The target is a DUF4440 domain-containing protein from an unclassified Pedobacter.

Target sequence: MNREEDKQEAVKVVDQFYDRVAEGKYEAVDALFSSEFWKVTSKEKLHNLLIKKKEKLGKLNTKLLAKWETKRIESSNPSSNYALLYDNKYDKFEAKESFRLVMEKNQIKIIAFNINSDAFLQ

Starting nanobody, numbered sequentially along the chain: QVQLQESGGGLVQAGGSLRLSCAASGYGFSAYIMGWYRQAPGKEREFVAAISWSGRTKYADSVKGRFTISRDNAKNTVYLQMNSLKPEDTAVYYCAANAQNYGGRTYWGQGTQVTVSS

Backbone model:
């Protein structure tokens, strides 16, 4: 539980997410998400969320990993789970953004992404 | 991922008050916009109230001035104070995580019955 090495690997995936979003490369973001994520939403819905996020929040100025947890289950069916919570500051608002990630075919993939900001209640 | 459990429902006479609670378990509670929805028999589930991590709120017009949503992030709990209850408030009330979501998943509790008698 809570291995620093595992956290660092998950953070690398989230860094790619934020870099690709900042560059407006929304199609390139799709590859960071797990097959399980796609069972509950479409690529169109994710891209619309990212466009709306930029519209309501503006440019990301500061990201801060505020909380993290990691867990490995070592059995005949091993699994790795990652949870990261970011306190982010954008041009217009602050946001709390969470990622849940899993190991899928030897790659860490995002399985859930959520945003909490006052911007979404206006 | 996130599990929600409502409590505080029951039977109350018109004009009365109830306070609903929603206990959340799982990681990332503060990352969710939390909310309350309700569903009367034979009707669609409808929005009641939502609250952001910082406490900004939004209410359905039908409940403004009578209902107050609040959250305690340290206890991972959301509340709905319902005052001046009317028979038309009778419904199953559901706690929701990610309530104002544009493309992600909304998580639901199992619901708690509120019955307002005339």
């Amino acid at each position: 539980m809570n291995r620093e090495e595992d956290k660092q690997e998950a953070v690398k995936v989230v860094d790619q997410f934020y870099d690709r979003v900042a560059e407006g490369k929304y199609e390139a973001v799709d590859a960071l998400f797990s097959s399980e994520f796609w069972k509950v939403t479409s690529k169109e819905k994710l891209h619309n969320l990212l466009i709306k996020k930029k519209e309501k929040l503006g440019k990301l100025n500061t990201k801060l990993l505020a909380k993290w947890e990691t867990k490995r289950i070592e059995s005949s069916n091993p699994s790795s789970n990652y949870a990261l919570l970011y306190d982010n500051k954008y041009d217009k608002f602050e946001a709390k953004e969470s990622f849940r990630l899993v190991m899928e075919k030897n790659q860490i993939k995002i399985i859930a992404f959520n945003i909490n900001s006052d911007a979404f209640l206006q | 991922q996130v599990q929600l459990q409502e409590s505080g429902g029951g039977l109350v006479q018109a004009g009365g008050s109830l306070r609903l609670s929603c206990a959340a378990s799982g990681y990332g509670f503060s990352a969710y916009i939390m909310g309350w929805y309700r569903q009367a028999p034979g009707k669609e589930r409808e929005f009641v109230a939502a609250i952001s991590w910082s406490g900004r709120t939004k209410y359905a017009d039908s409940v403004k001035g009578r209902f107050t949503i609040s959250r305690d992030n340290a206890k991972n709990t959301v509340y709905l104070q319902m005052n001046s209850l009317k028979p038309e408030d009778t419904a199953v009330y559901y706690c929701a995580a990610n309530a104002q979501n544009y493309g992600g998943r909304t998580y639901w509790g199992q619901g708690t019955q509120v019955t307002v008698s005339s």

All structures and binding effects here are computed estimates that only experiments could confirm.

What happens with Tyr102→Met in the binder's CDR3?

The modelled interface deteriorates. Tyr102 rests against the target's helical residues Lys52, Lys56 and Phe120, whereas the methionine variant has no reliable placement. A broad ring probably covers these side chains better than a flexible chain does.

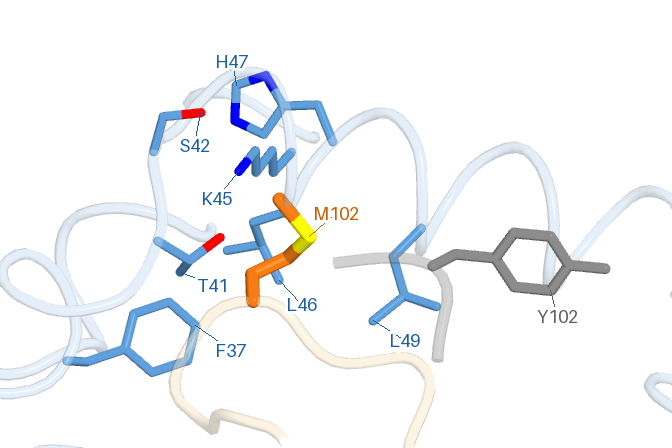
Tyr102→Met, overlaid on the earlier design's pose near target Lys45 and Leu49, with the old side chain gray, the new one orange and target residues blue. Each close-up shows one of several predicted models, with close polar atoms joined by dashes; some don't hold up in repeat predictions, and the text doesn't count them.

How does Tyr27→Leu in CDR1 fare?

This step makes the modelled interface deteriorate. Tyr27 hydrogen-bonds to the backbone of target Lys67 and lies against Lys67, Glu69, Ala83, Leu84 and Leu85, all in strands. Leucine has neither the ring nor the hydroxyl, and its variant cannot be positioned with confidence.

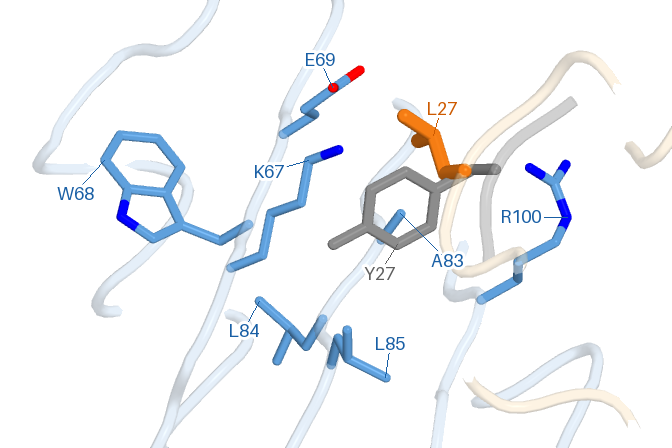
Tyr27→Leu beside target Lys67, Glu69, Ala83 and Leu85.

Does Ile51→Leu in CDR2 make a difference?

The modelled interface deteriorates sharply, and the binder's position becomes uncertain. Ile51 only grazes target Leu121, so its contacts do not explain the result. It may matter more for supporting the binder's own loop.

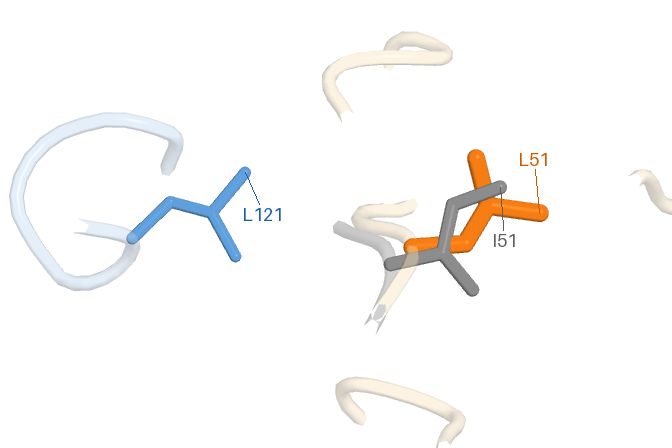
Ile51→Leu near target Leu121.

What comes of Tyr32→Phe in CDR1?

The modelled interface improves, and this becomes the best design so far. Both residues pack against target Asn114 and hydrogen-bond through their backbone to Asn116. The hydroxyl therefore seems dispensable, although these unchanged contacts do not explain the gain.

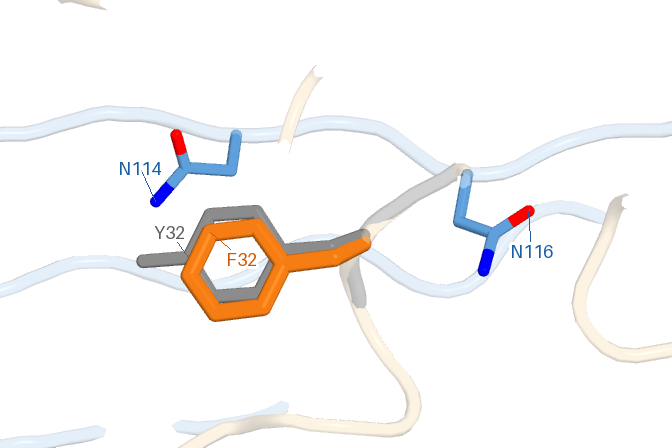
Tyr32→Phe beside target Asn114 and Asn116.

With Phe32 carried forward, what does Ser52→Gly do in CDR2?

A large deterioration of the modelled interface follows, with no dependable pose. Ser52 touches and hydrogen-bonds to target Asp118. Glycine has no side chain to offer that carboxylate, and it may also loosen the loop.

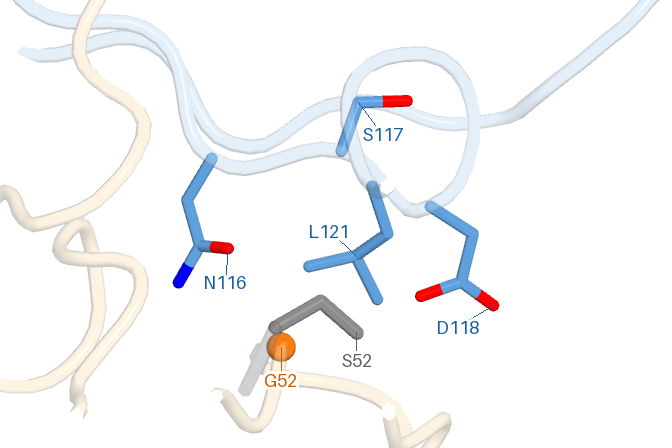
Ser52→Gly near target Asn116, Asp118 and Leu121.

How does Tyr102→Met play out alongside Phe32?

Here the modelled interface deteriorates greatly. In the best design so far, Tyr102 lies against target Leu49 and Lys52, while the variant's placement is unresolved. The ring's neighbours have shifted, but it still appears to suit this helix better than methionine does.

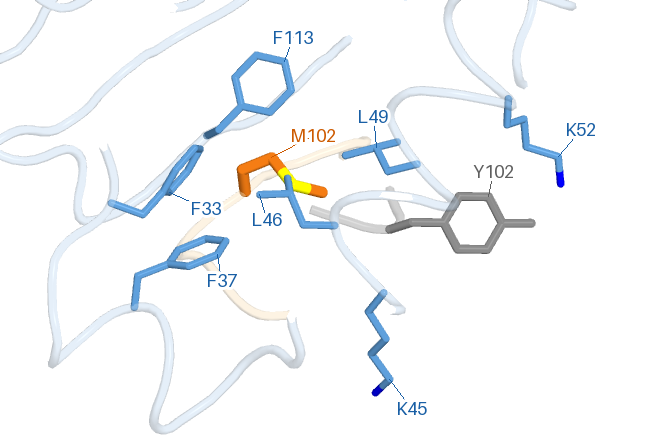
Tyr102→Met, overlaid on the earlier design's pose near target Lys45, Leu49 and Lys52.

What is the effect of Tyr27→Ile in CDR1?

The modelled interface deteriorates severely, leaving no trustworthy pose. At this stage Tyr27 packs against target Glu69 and Ala83 without the hydrogen bond to Lys67. That suggests the ring's reach and flat shape count in their own right.

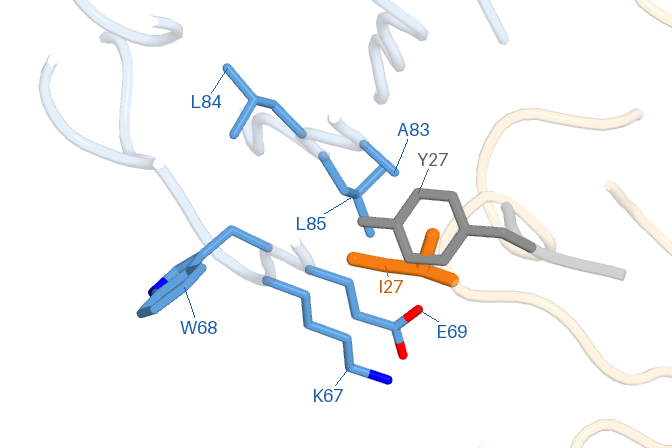
Tyr27→Ile beside target Lys67, Glu69 and Ala83.

And Ile33→Phe, further along CDR1?

This replacement causes a steep deterioration in the modelled interface. Ile33 nestles against target Asn116, Phe120 and Leu121, but the phenylalanine variant finds no convincing pose. Both side chains are hydrophobic, so the ring may simply be too bulky here.

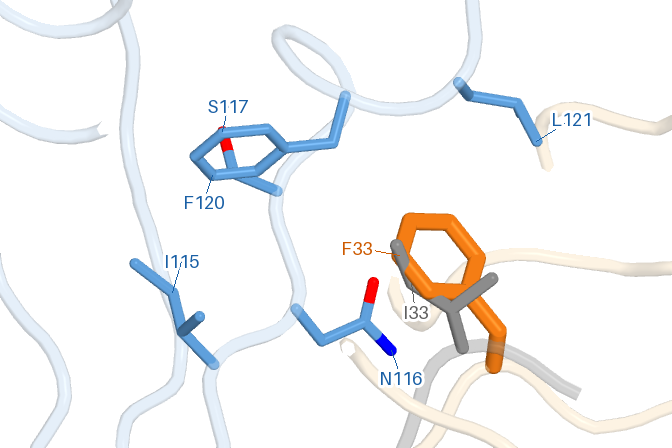
Ile33→Phe beside target Asn116, Phe120 and Leu121.

Where does Ser52→Asn in CDR2 lead?

The modelled interface deteriorates markedly, and the binder cannot be placed reliably. Asparagine could in principle take over serine's hydrogen bond to target Asp118, but it is larger. Together with the glycine result, this suggests a need for a small hydrogen-bond donor.

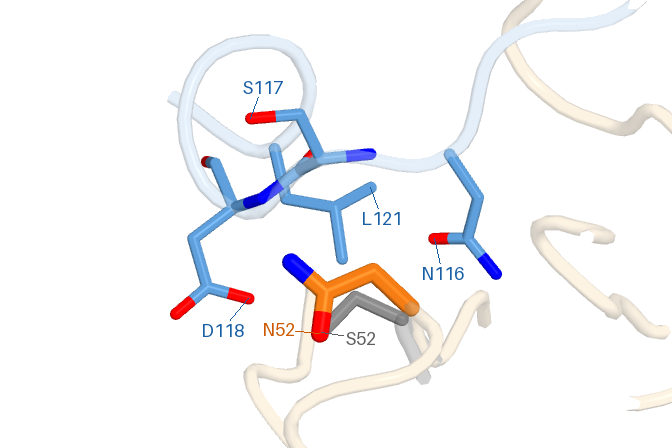
Ser52→Asn, overlaid on the earlier design's pose near target Asn116, Asp118 and Leu121.

What about Asn98→Phe in CDR3?

The step brings a large deterioration of the modelled interface. Asn98 hydrogen-bonds to Asn114 on a target strand, a natural pairing of two amides. Phenylalanine cannot make that bond and adds bulk, either of which could explain why its pose is uncertain.

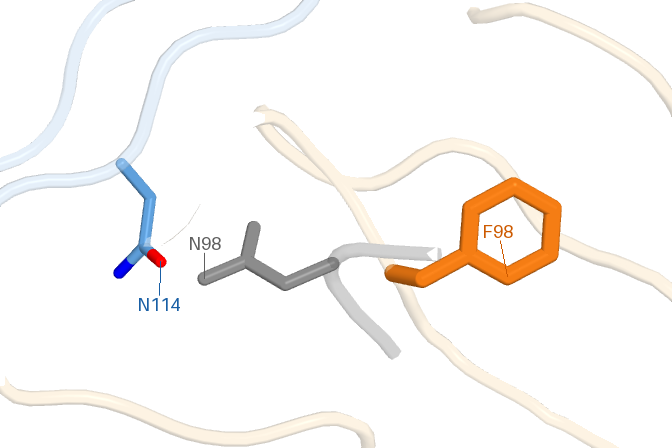
Asn98→Phe beside target Asn114.

What does Ile51→Thr change in CDR2?

The modelled interface deteriorates. Threonine brushes target Leu121 just as isoleucine does, but the binder's Trp53 stops packing against target Asn116. Since leucine also loses ground here, isoleucine's particular shape and hydrophobicity may help arrange the neighbouring loop residues.

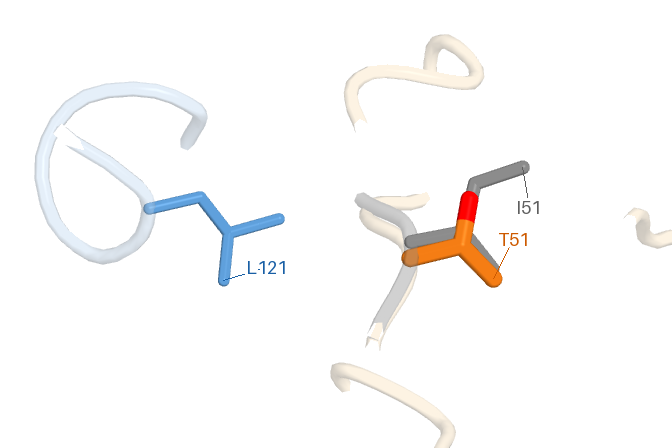
Ile51→Thr near target Leu121.

How does the design respond to Tyr27→Lys in CDR1?

Its modelled interface deteriorates heavily. Tyr27 lies against target Glu69 and Ala83, and although lysine could in principle pair with that glutamate, no credible pose emerges. A flexible, charged chain seems a poor substitute for the ring.

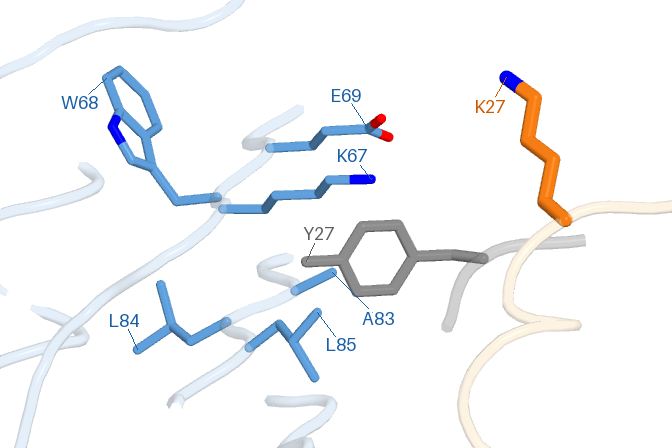
Tyr27→Lys beside target Lys67, Glu69 and Ala83.

What follows from Ser54→Arg in CDR2?

The modelled interface deteriorates with this replacement. Ser54 hydrogen-bonds to target Asp118, whereas the longer arginine forms a salt bridge with target Glu94 instead. The new charge pair apparently does not make up for the short hydrogen bond it displaces.

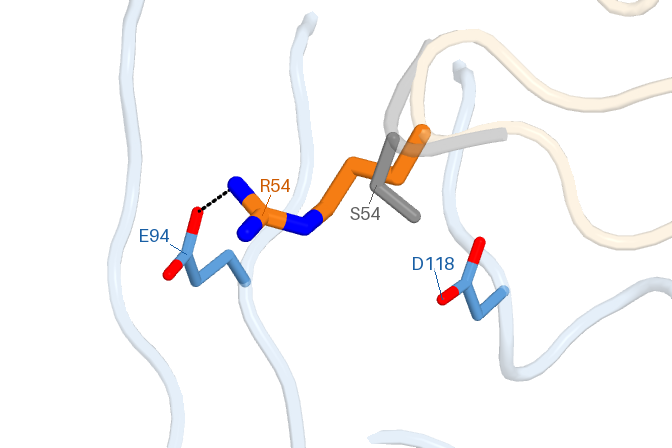
Ser54→Arg with target Glu94 and Asp118.

How does Tyr27→Val in CDR1 turn out?

The modelled interface deteriorates by a wide margin, and the pose is in doubt. Valine is much shorter than tyrosine and probably cannot cover target Glu69 and Ala83 as the ring does.

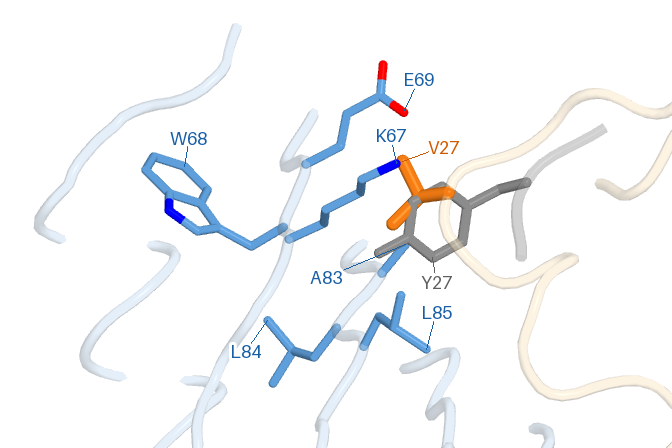
Tyr27→Val beside target Lys67, Glu69 and Ala83.

What happens with Ile33→Leu in CDR1?

The modelled interface improves greatly, making this the best design so far. Leucine meets the same target residues as isoleucine: Asn116, Phe120 and Leu121. Elsewhere, the binder's Ala31 gains contact with target Glu97, its Lys58 reaches target Leu121, and its Tyr102 backbone hydrogen-bonds to target Asn48, while its Gln100 loses contact with Leu121. Moving the branch one carbon outward, with no added bulk, may let the loops settle more closely.

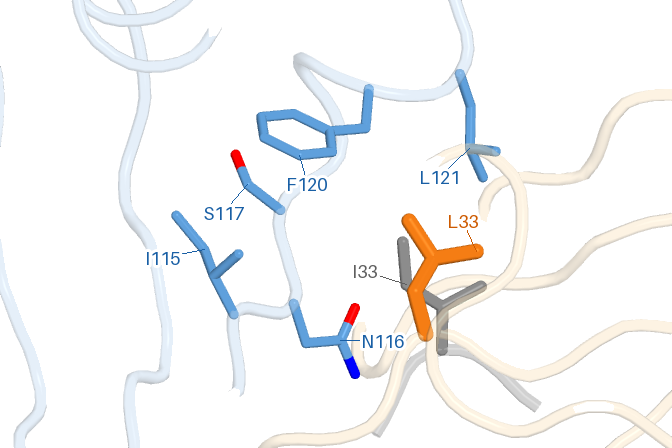
Ile33→Leu beside target Asn116, Phe120 and Leu121.

With Phe32 and Leu33 carried forward, what does Leu33→Gln do?

The modelled interface deteriorates drastically, and no pose is well supported. Leu33 sits against target Asn116, Phe120 and Leu121. Glutamine is of similar size but polar, which probably suits the two hydrophobic neighbours poorly.

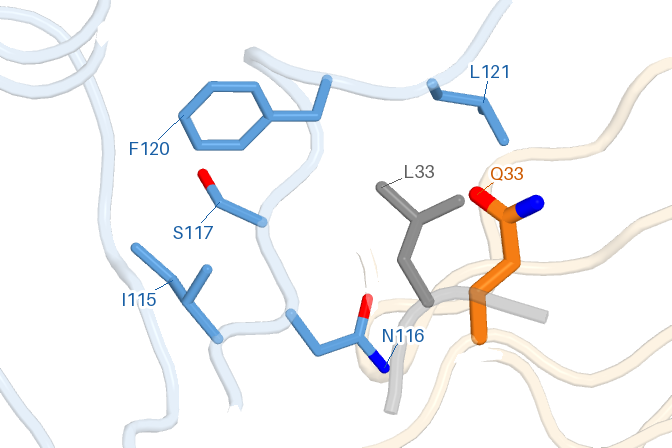
Leu33→Gln beside target Asn116, Phe120 and Leu121.

How does Tyr27→Ile fare alongside Phe32 and Leu33?

There is a large deterioration in the modelled interface. Isoleucine keeps tyrosine's packing against target Lys67, Glu69 and Ala83 and adds Trp68, but loses the hydrogen bond that Tyr27 makes to the Lys67 backbone in this design. The binder's Lys58 also leaves target Leu121, and its Tyr102 loses the bond to target Asn48. Tyrosine may therefore help position the whole binder.

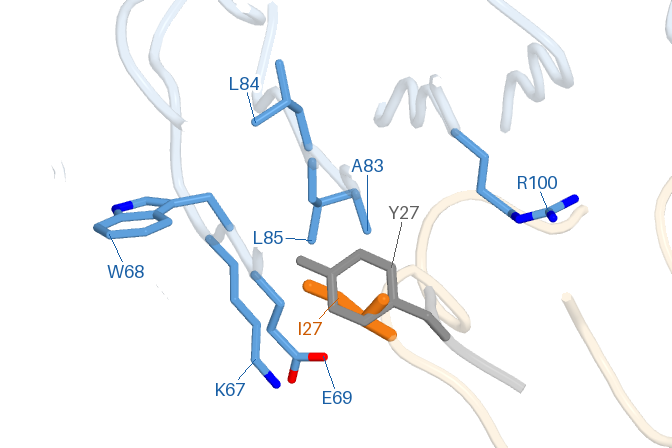
Tyr27→Ile beside target Lys67, Trp68, Glu69 and Ala83.

The best design overall carries Tyr32→Phe and Ile33→Leu. Its modelled interface is confidently predicted and greatly improved over the start.

Final nanobody: QVQLQESGGGLVQAGGSLRLSCAASGYGFSAFLMGWYRQAPGKEREFVAAISWSGRTKYADSVKGRFTISRDNAKNTVYLQMNSLKPEDTAVYYCAANAQNYGGRTYWGQGTQVTVSS

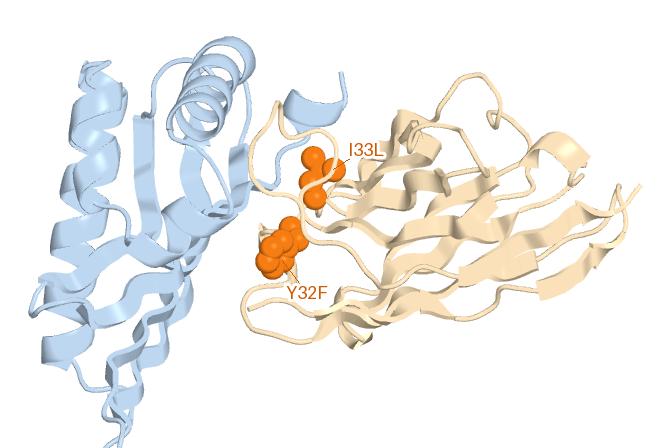
The whole final complex, with the target pale blue, the binder pale orange and the side chains of binder Phe32 and Leu33 as orange spheres.

What does this target want from a binder?

The predictions favor an interface centred on the target's stretch from Asn114 to Leu121. The backbone of binder residues 30 to 32 and Trp53 hydrogen-bonds to target Asn116, while binder Phe32 and Asn98 meet target Asn114 with a plain ring and an amide. Against target Phe120 and Leu121, binder position 33 does best with a medium-sized aliphatic side chain, leucine above isoleucine. Small hydroxyl side chains at binder positions 52 and 54 suit target Asp118.

On either side, the predictions favor tyrosines: binder Tyr27 on the target strands around Lys67, Glu69 and Ala83, and binder Tyr102 against the helix bearing Lys52 and Lys56. They also favor keeping binder Ile51, despite its minimal contact. They argue against aliphatic residues or lysine at binder position 27, methionine at 102, phenylalanine at 33 or 98, glutamine at 33, and exchanging either serine beside Asp118 for the alternatives tried.